# Antibody Fv designs against a bacterial replicative helicase loader/inhibitor

The target was a bacterial replicative helicase loader/inhibitor, possibly a single domain of the full protein. Its binding site was a largely helical surface near the N-terminus that mixed charged and hydrophobic side chains.

Target sequence: MDRDETKEVLTLIRDTYSVFNNNPPAKIKSSALDNWTTLFADDPKELVISAVKAFIVADTKGFPPVPGQIKDKIRLMVSQGERTEIEAWDLVRKAIASGRGDFHEEWEKLPEDIREIVSPGQLKEWSITDVSQQQVISSNFMRSYRAKIKDKHDFGCLPEDIKHVINKIIYQLPAKKEKLT

Starting Fv: VH: DVQLQESGPSLVKPSQTLSLTCSVTGDSIAFGLWSWIRKFPGNRLEYMGFVSFNDRAYYNPSLKSRISITRDTSKNQYYLDLNSVTTEDTATYYCANGSGKYWGQGTLVTVSA VL: DIVLTQSPATLSVTPGNSVSLSCRASQSVDDELHWYQQKSHESPRLLIKYASTLLSGIPSRFSGSGSGTDFTLSINSVETEDFGMYFCQQNADNNKTFGGGTKLEIK

Predicted structure:
């Protein structure tokens, strides 16, 4: 969004939430206008407005959104077809069922995001785990997967210039060879 | 390109309702703020109000009891209704987008017996 | 309510000279001050937004300055096409008040 578009969005938010509806209404500070313009520079106005509407409809607390909450709504709108934690567990469960002692081969077939949180050794261990413990294993896996997806999306919502700076810093770390996205 | 065009009567009798339509092309009124402004004889501009993309409206306090601004996104039009007009409401009426970059050509409305 | 006071009400100038138009707000509007030109029988034309940002297609002889309550529109080397009405507008609240205008006329 450019500055004019950001002003219109912040006007909607101010006029929707009673904490700003003083008499006269609270002014939108230039610093807030500039900050939101910077943070949403790569987001089309229509997407941001749609995300703000989705936030307002779902809000039961009466507090106006911060940029991160709007970025979360945008992420949900643009992440169509992304794998859920339930779908990720289904892939792991199928890999366990297909592994007849060679879990490394089945592990290599898994998507990279799943391979980062499970190992071939864990697939083998889970293949011989009692049925009574499978719900605990699946719940722990799905929690780990959900946390990983949130971390990836939080980084992806940063402006490109900020991501570039962060990638430069991370690229210089001795233990890190993978660029964050 | 974005274009706005006012339409409606050029003559309205005192105590009647002035009703104007703004037709918008080149942009969707579903996104943004959409304004009405008027210019009186003597070159004074008055901001009348806007309708927003969630159908909330803002009205100039001097007009609040008499004014309504509404929209129809299916026709890409928004509307001004000004009730109980007097000769003091004689003005050129403009529609404009929220940033003020795009204005209609204006329509002169005369309030006279 | 935010009141904008423009001065002078009328400014007579010979083409080629430079002028400055004043707009004063009754309370701070930060940089949310816009300048419009309106010639006879035309719609208002946005010249400057956010006190100092010149719109694309507006001649570089136009400039704006100020913040808070005191704002200035400057025209270097006025041309004959520049004569007309000039309005400031605040956009800090929903009322979006206009100033009373300055008429720029040939001396």
């Amino acid at each position: 969004m450019d500055r004019d578009e950001t002003k219109e969005v912040l006007t909607l938010i101010r006029d929707t939430y009673s904490v700003f509806n003083n008499n006269p209404p609270a002014k939108i500070k230039s610093s807030a206008l500039d900050n939101w313009t910077t943070l949403f520079a790569d987001d089309p106005k229509e997407l941001v407005i749609s995300a703000v509407k989705a936030f307002i409809v779902a809000d039961t607390k009466g507090f106006p959104p911060v940029p991160g909450q709007i970025k979360d709504k945008i992420r949900l709108m643009v992440s169509q077809g992304e794998r859920t934690e339930i779908e990720a567990w289904d892939l792991v469960r199928k890999a366990i069922a297909s592994g007849r002692g060679d879990f490394h081969e089945e592990w290599e077939k898994l998507p990279e995001d799943i391979r980062e949180i499970v190992s071939p050794g864990q697939l083998k261990e889970w293949s011989i785990t009692d049925v009574s413990q499978q719900q605990v294993i699946s719940s722990n896996f799905m929690r780990s997967y959900r946390a990983k997806i949130k971390d990836k999306h939080d980084f992806g919502c940063l402006p490109e210039d900020i991501k570039h700076v962060i990638n430069k810093i991370i690229y210089q770390l001795p233990a890190k060879k993978e660029k964050l996205t | 390109d974005v274009q706005l065009q006012e339409s409606g009567p050029s003559l309205v009798k005192p105590s009647q309702t002035l009703s104007l339509t703004c037709s918008v092309t080149g942009d969707s009124i579903a996104f943004g703020l959409w304004s009405w402004i008027r210019k009186f004889p003597g070159n004074r501009l008055e901001y009348m109000g806007f309708v927003s993309f969630n159908d909330r409206a803002y009205y100039n306090p001097s007009l609040k009891s008499r004014i309504s601004i509404t929209r129809d996104t299916s026709k890409n039009q928004y509307y001004l209704d000004l009730n109980s007009v007097t000769t003091e409401d004689t003005a050129t009426y403009y529609c404009a987008n929220g940033s003020g970059k795009y204005w209609g050509q204006g329509t002169l409305v005369t309030v006279s017996a | 309510d935010i009141v904008l006071t423009q001065s002078p009400a009328t400014l007579s100038v010979t083409p080629g000279n430079s002028v400055s138009l004043s707009c004063r707000a009754s309370q701070s509007v930060d940089d949310e001050l816009h300048w419009y030109q309106q010639k006879s029988h035309e719609s208002p034309r946005l010249l400057i937004k956010y006190a100092s940002t010149l719109l694309s297609g507006i001649p570089s002889r136009f400039s704006g300055s100020g913040s808070g309550t005191d704002f200035t529109l400057s025209i270097n080397s006025v041309e004959t096409e520049d004569f007309g009405m000039y309005f400031c507008q605040q956009n800090a609240d929903n009322n979006k008040t206009f100033g009373g205008g300055t008429k720029l006329e040939i001396k």

Residues were numbered sequentially along each chain, without an antibody numbering scheme. All structures and outcomes were model-based predictions, and none was tested experimentally.

## Trial 1

The heavy chain received tyrosine in place of both Ala30 and Phe31, and the light chain serine in place of Asp30 and glutamine in place of Tyr50. Computed binding fell sharply from the starting design, which remained the running best.

Heavy-chain Phe31 had packed against target Glu46 and Ile49, while light-chain Tyr50 had rested on target Arg3 and hydrogen-bonded to Asp4. The other two positions had only grazed the target. The variant could not be placed reliably, but disturbing both aromatic contacts was a plausible cause.

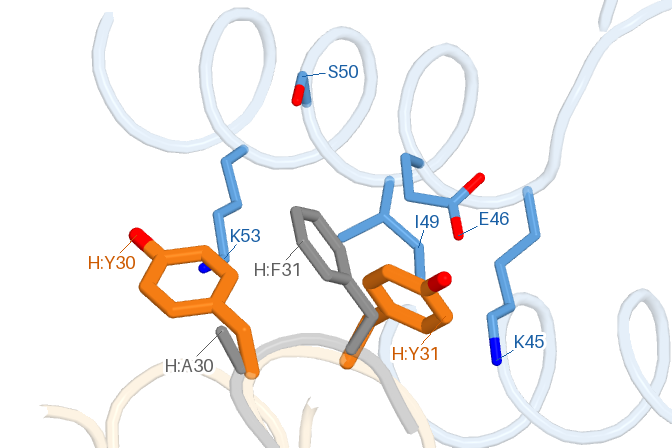
Tyrosine in place of heavy-chain Ala30 and Phe31, overlaid on the earlier pose near target Glu46, Ile49 and Lys53, with old side chains gray, new ones orange and target residues blue. These views use one predicted model apiece and draw its polar contacts as dashes; the text follows the consensus of the predictions, so the two can differ.

## Trial 2

Histidine in place of heavy-chain Arg56 accompanied three light-chain substitutions: asparagine in place of Ser28, tyrosine in place of Asp31 and arginine in place of Ala92. The set was predicted to be very harmful.

Heavy-chain Arg56 had hydrogen-bonded to the backbone of target Asp15. In the light chain, Ser28 had made a backbone hydrogen bond with target Lys27, and Asp31 had engaged target Arg3 and Ser30. No dependable pose emerged, though the new arginine may have been repelled by nearby target Lys7, Arg14 and Lys27.

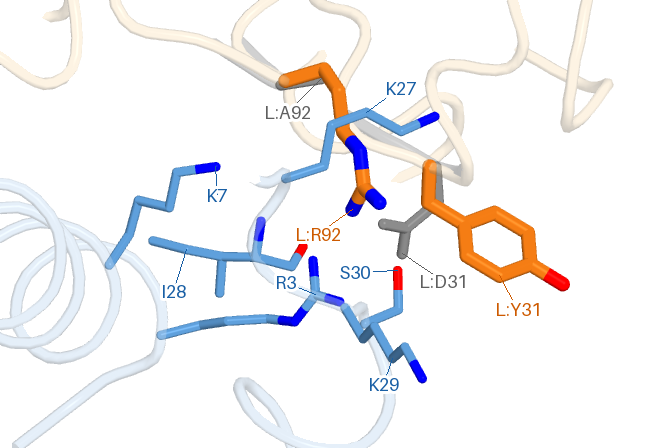
Arginine in place of light-chain Ala92 and tyrosine in place of Asp31, overlaid on the earlier pose near target Arg3, Lys7 and Lys27.

## Trial 3

The heavy chain took asparagine in place of Gly32, valine in place of Leu33 and serine in place of Asn54, and the light chain isoleucine in place of Asp31. Computed binding went down.

Heavy-chain Leu33 had packed on target Glu8 and Thr11, and Asn54 on target Leu12. Shorter side chains may have fallen short of these partners, and isoleucine could not reproduce the salt bridge from light-chain Asp31 to target Arg3. The new contacts were uncertain.

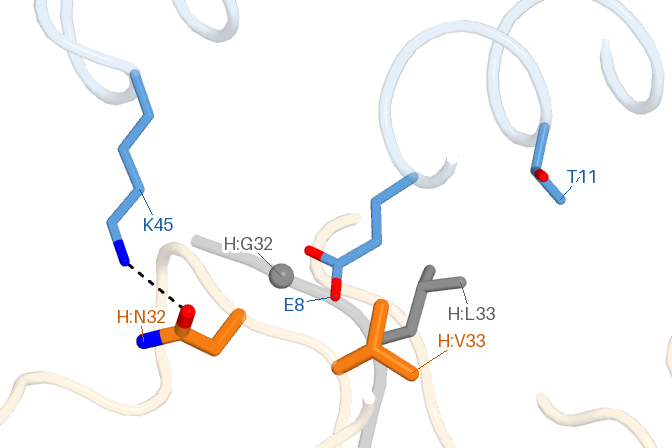
Valine in place of heavy-chain Leu33 and asparagine in place of Gly32, with target Glu8, Thr11 and Lys45.

## Trial 4

The heavy chain carried methionine in place of Leu33, valine in place of Arg56 and histidine in place of Gly98, and the light chain glutamine in place of Asp31. Together they were expected to help, and the variant became the running best.

Heavy-chain Met33 retained the packing on target Glu8 and Thr11 and also reached Leu12, as suited a longer, flexible side chain. Heavy-chain His98 packed on target Glu8, which glycine had scarcely reached, whereas Val56 had no stable contact. Light-chain Gln31 made a backbone hydrogen bond with target Ser30 but gave up the salt bridge to Arg3. Neighboring light-chain Glu32 now engaged both of those residues, and heavy-chain Phe31 gained a backbone hydrogen bond with target Lys45. Fuller packing may have contributed, but no substitution could be credited alone.

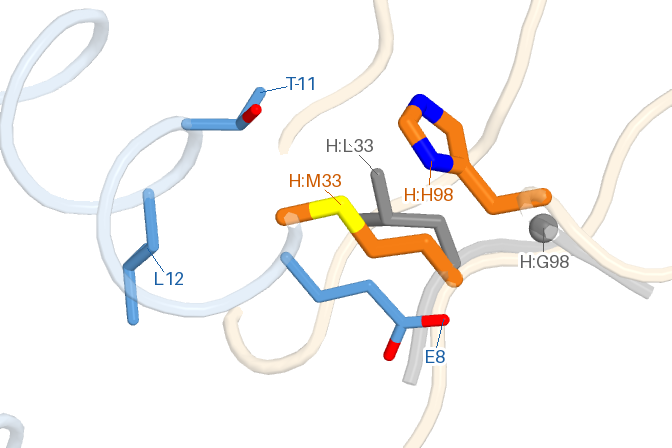
Methionine in place of heavy-chain Leu33 and histidine in place of Gly98, with target Glu8, Thr11 and Leu12.

## Trial 5

Histidine in place of heavy-chain Ser52 and glutamine in place of His98 were combined with proline in place of light-chain Ser28 and threonine in place of Asn94. The result was computed to be highly unfavorable against the Trial 4 design.

The binding geometry was unresolved. Both serines had been marginal contacts, so the loss may have involved heavy-chain His98, which had packed on target Glu8, or light-chain Asn94, which had hydrogen-bonded to target Arg14 and Asp15.

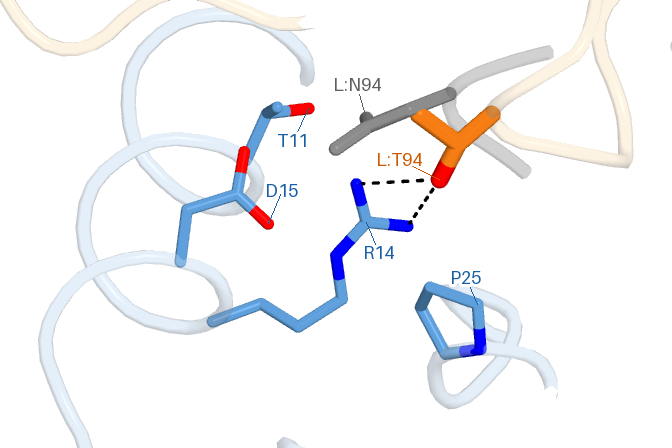
Threonine in place of light-chain Asn94, with target Arg14 and Asp15.

## Trial 6

The heavy chain received lysine in place of Asp27 and threonine in place of Ser52. This pair was expected to hurt.

Heavy-chain Asp27 had brushed target Lys45, whereas lysine found no lasting partner, perhaps through charge repulsion. Heavy-chain Thr52 lightly contacted target Thr11 and Asp15 instead of Leu12. Heavy-chain Tyr58 gained contacts with target Asp15, and light-chain Tyr50 with target Asp4. However, heavy-chain Met33 lost its packing on target Leu12, and light-chain Gln27 and Glu32 lost hydrogen bonds to target Lys27 and Ser30. These mixed changes offered no clear explanation.

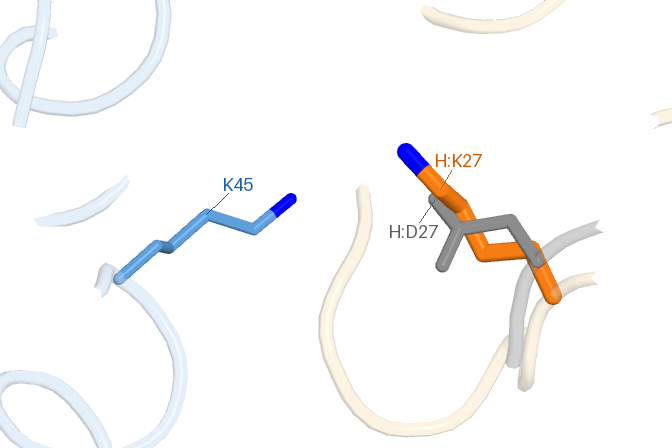
Lysine in place of heavy-chain Asp27, with target Lys45.

## Trial 7

With aspartate in place of heavy-chain Ser99 and glutamine in place of light-chain Lys49, computed binding dropped steeply.

Both original residues had packed on target Asp4, and the lysine, a framework residue, had formed a salt bridge with it. Although the variant had no trustworthy pose, removing a positive charge and adding a negative one beside an aspartate suggested an electrostatic penalty.

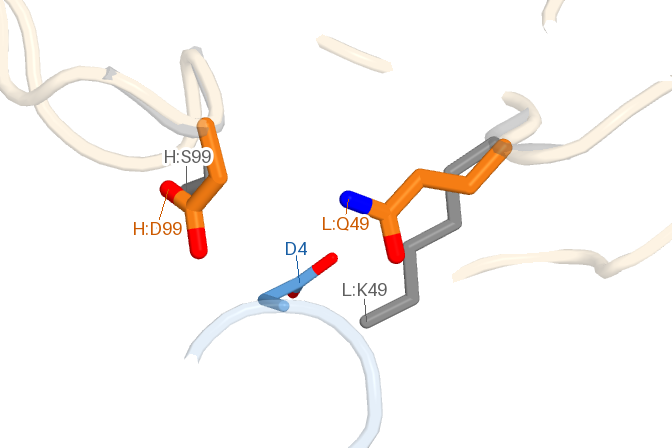
Aspartate in place of heavy-chain Ser99 and glutamine in place of light-chain Lys49, overlaid on the earlier pose near target Asp4.

## Trial 8

Leucine in place of heavy-chain Asn54 and glycine in place of light-chain Asp93 were together predicted to be strongly harmful.

The asparagine had only skimmed target Leu12, and the aspartate target Arg14. These slight contacts did not explain the loss, and the variant's placement was uncertain.

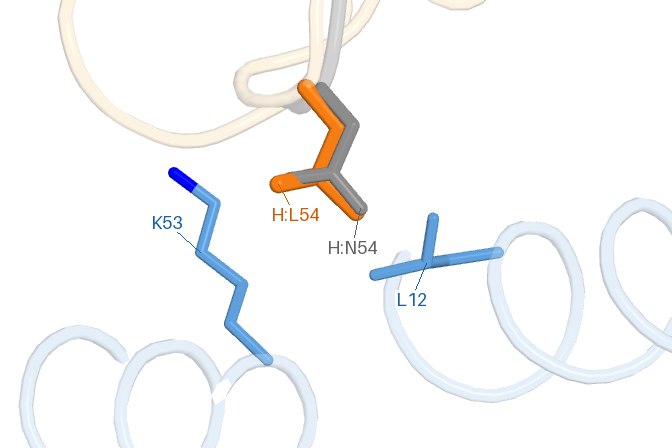
Leucine in place of heavy-chain Asn54, overlaid on the earlier pose near target Leu12 and Lys53.

## Trial 9

Glycine in place of heavy-chain Asp27 was paired with arginine in place of light-chain Ser28. Computed binding went far down.

The original residues had lain at the fringe of the interface, by target Lys45 and Lys27, respectively. The shift toward positive charge may have suited those lysines poorly, but there was no reliable complex to support this inference.

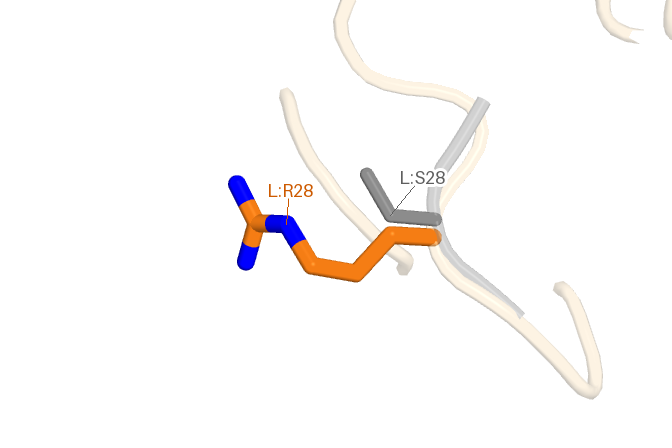
Arginine in place of light-chain Ser28, overlaid on the earlier pose, with no target residue close enough to be drawn.

## Trial 10

Valine in place of heavy-chain Met33, with glutamine in place of light-chain Asp93, was expected to hurt considerably.

The methionine had spanned target Glu8, Thr11 and Leu12, while the aspartate had hardly contacted target Arg14. As in Trial 3, valine may have been too short, although again it came with another change and without a well-defined pose.

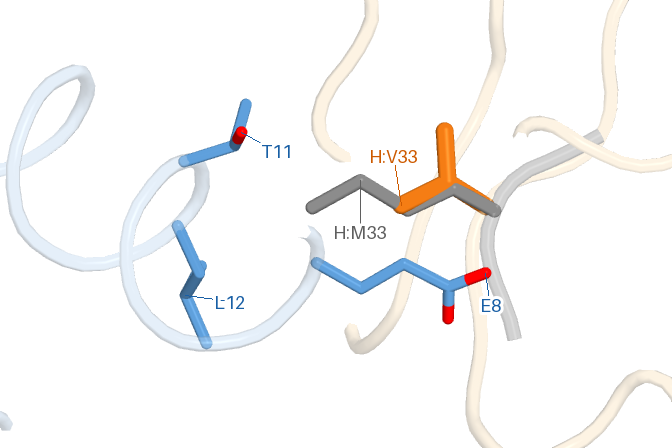
Valine in place of heavy-chain Met33, overlaid on the earlier pose near target Glu8, Thr11 and Leu12.

## Trial 11

This variant had aspartate in place of heavy-chain Phe31 and phenylalanine in place of light-chain Tyr50. It was computed to be very unfavorable.

Its contacts could not be assigned. Aspartate would have replaced the ring lying on target Glu46 and Ile49 with a charge repelled by the former and mismatched to the latter. Phenylalanine lacked the hydroxyl that tyrosine could offer target Asp4.

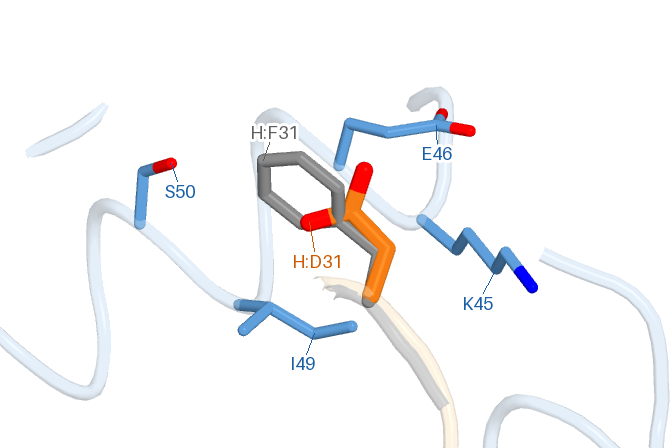
Aspartate in place of heavy-chain Phe31, overlaid on the earlier pose near target Glu46 and Ile49.

## Trial 12

The heavy chain took leucine in place of Phe31 and glutamine in place of Phe53, and the light chain proline in place of Ala92 and asparagine in place of Asp93. A large fall in computed binding followed.

Both heavy-chain rings had packed on target Ile49, with Phe53 also covering target Glu8 and Leu12. Light-chain Ala92 had packed on target Lys27. No convincing arrangement was found, possibly because the smaller replacements for the rings left this hydrophobic patch poorly covered.

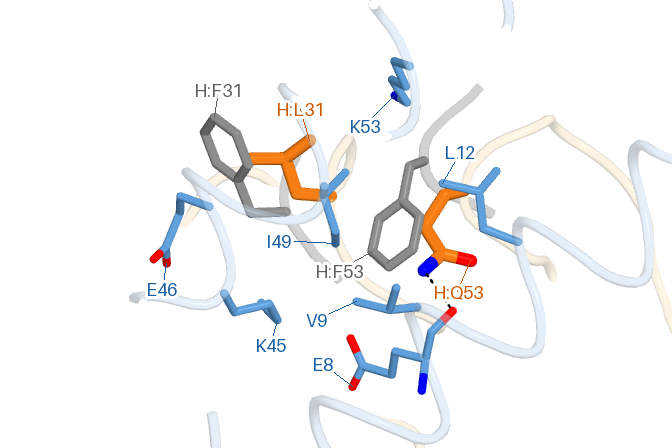
Leucine in place of heavy-chain Phe31 and glutamine in place of Phe53, with target Glu8, Leu12, Glu46 and Ile49.

## Trial 13

The light chain received glutamate in place of Asp30 and aspartate in place of Asn94. The pair was predicted to be very helpful, and it displaced the Trial 4 design as the running best.

Light-chain Asp30 had only grazed target Lys29 and Ser30. Glutamate, one methylene longer, packed on Ser30 and hydrogen-bonded to its backbone. Light-chain Asp94 traded asparagine's hydrogen bonds to target Arg14 and Asp15 for a salt bridge with Arg14. Target Asp15 gained a hydrogen bond from heavy-chain Ser52 and packing from Val56. Heavy-chain Met33 added a backbone hydrogen bond with target Glu8 but left Leu12, and light-chain Glu32 lost its salt bridge to target Lys7. Longer reach and better charge pairing plausibly outweighed the losses, though the two effects were not separated.

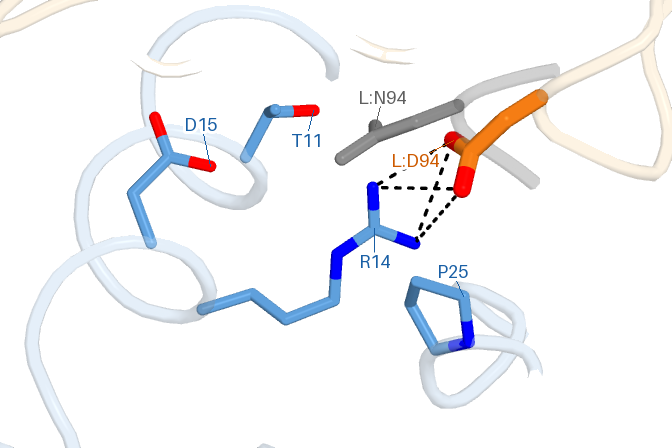
Aspartate in place of light-chain Asn94, with target Arg14 and Asp15.

## Trial 14

The heavy chain carried tyrosine in place of Phe31, asparagine in place of Phe50 and arginine in place of Val56, and the light chain tyrosine in place of Glu30. Computed binding declined steeply from the Trial 13 design.

No pose was secure. The substitutions altered the heavy-chain residues packing on target Glu46, Ile49 and Asp15, and removed the light-chain glutamate bonded to target Ser30. Heavy-chain Phe50 had made no persistent target contact, but may have supported the loops.

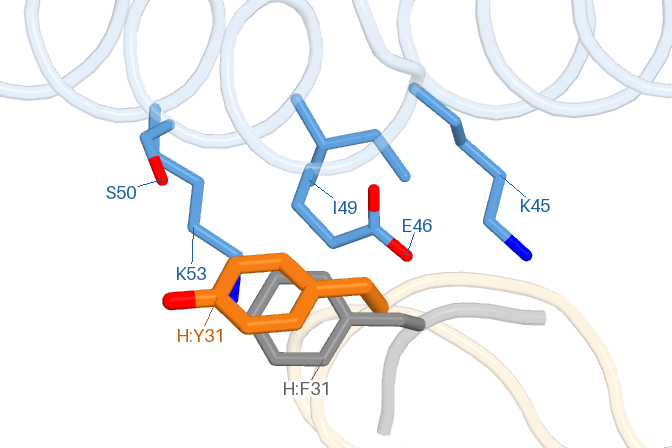
Tyrosine in place of heavy-chain Phe31, with target Glu46, Ile49 and Lys53.

## Trial 15

Leucine in place of heavy-chain Gly32, lysine in place of Tyr58 and valine in place of Ser99 accompanied arginine in place of light-chain Lys49. These were expected to hurt greatly.

Heavy-chain Tyr58 had hydrogen-bonded to target Asp15 and packed on Pro25, a dual role that lysine might not fill. Both partners of target Asp4 changed in Trial 7 were replaced again, this time with charge preserved, which hinted that shape mattered too. Without a dependable pose, the cause remained open.

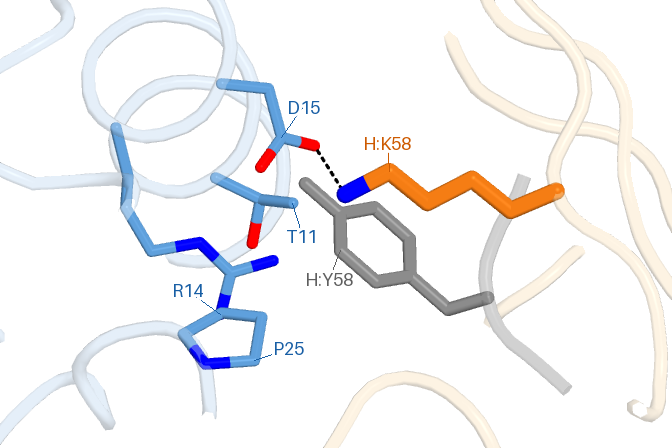
Lysine in place of heavy-chain Tyr58, with target Asp15 and Pro25.

## Trial 16

Serine in place of heavy-chain Asn54 and phenylalanine in place of light-chain Ala92 were computed to be unfavorable, so the running best was retained.

Both original residues had been marginal contacts. The serine now hydrogen-bonded to target Asp15, and the phenylalanine packed on target Lys27 and made a backbone hydrogen bond with it. Light-chain Asp93 lost its own packing on that lysine, while a like-charge approach between heavy-chain Asp27 and target Glu46 disappeared. The contacts did not account for the decline, illustrating that added interactions need not improve a prediction.

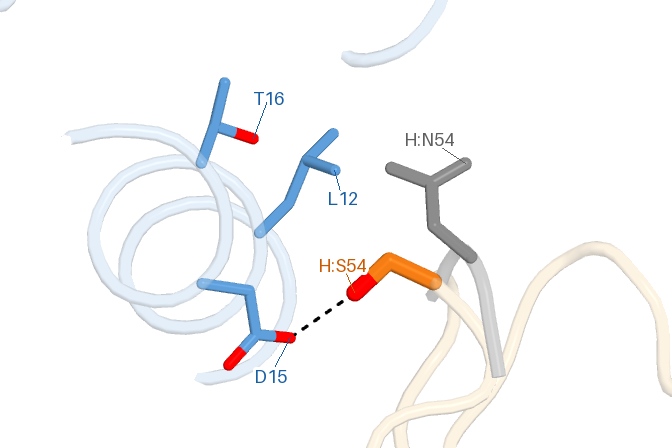
Serine in place of heavy-chain Asn54, with target Leu12, Asp15 and Thr16.

## Final design

The Trial 13 design was the best overall. It carried heavy-chain Met33, Val56 and His98 and light-chain Glu30, Gln31 and Asp94. Its predicted binding far exceeded that of the starting design, with moderate confidence in the modelled interface.

Final Fv: VH: DVQLQESGPSLVKPSQTLSLTCSVTGDSIAFGMWSWIRKFPGNRLEYMGFVSFNDVAYYNPSLKSRISITRDTSKNQYYLDLNSVTTEDTATYYCANHSGKYWGQGTLVTVSA VL: DIVLTQSPATLSVTPGNSVSLSCRASQSVEQELHWYQQKSHESPRLLIKYASTLLSGIPSRFSGSGSGTDFTLSINSVETEDFGMYFCQQNADDNKTFGGGTKLEIK

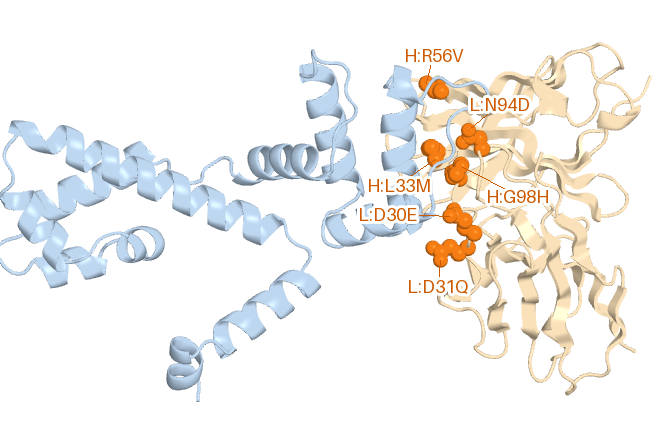
The final complex, with the target pale blue, the binder pale orange and side chains that differ from the start as orange spheres.

## What the predictions favored

In the heavy chain, the predictions favored phenylalanines at 31 and 53 over target Ile49 and its surroundings, and a long hydrophobic side chain at 33 against target Glu8 and Thr11. Ser52, Val56 and Tyr58 supplied hydrogen bonds and packing around target Asp15, while His98 ended up against target Lys7.

The light chain mainly provided charge pairing and hydrogen bonds. Its Glu32 and Asp94 met target Arg3 and Arg14, its Glu30 reached target Ser30, and its Asn91 bonded to target Lys7. Target Asp4 was held by light-chain Lys49 and Tyr50 together with small heavy-chain Ser99.

The predictions argued against replacing the contacting aromatic residues, shortening heavy-chain position 33, placing acids beside target Asp4 or Glu46, and adding positive charge near target Lys27 or Lys45. Because every trial combined substitutions, each of these preferences remained an inference.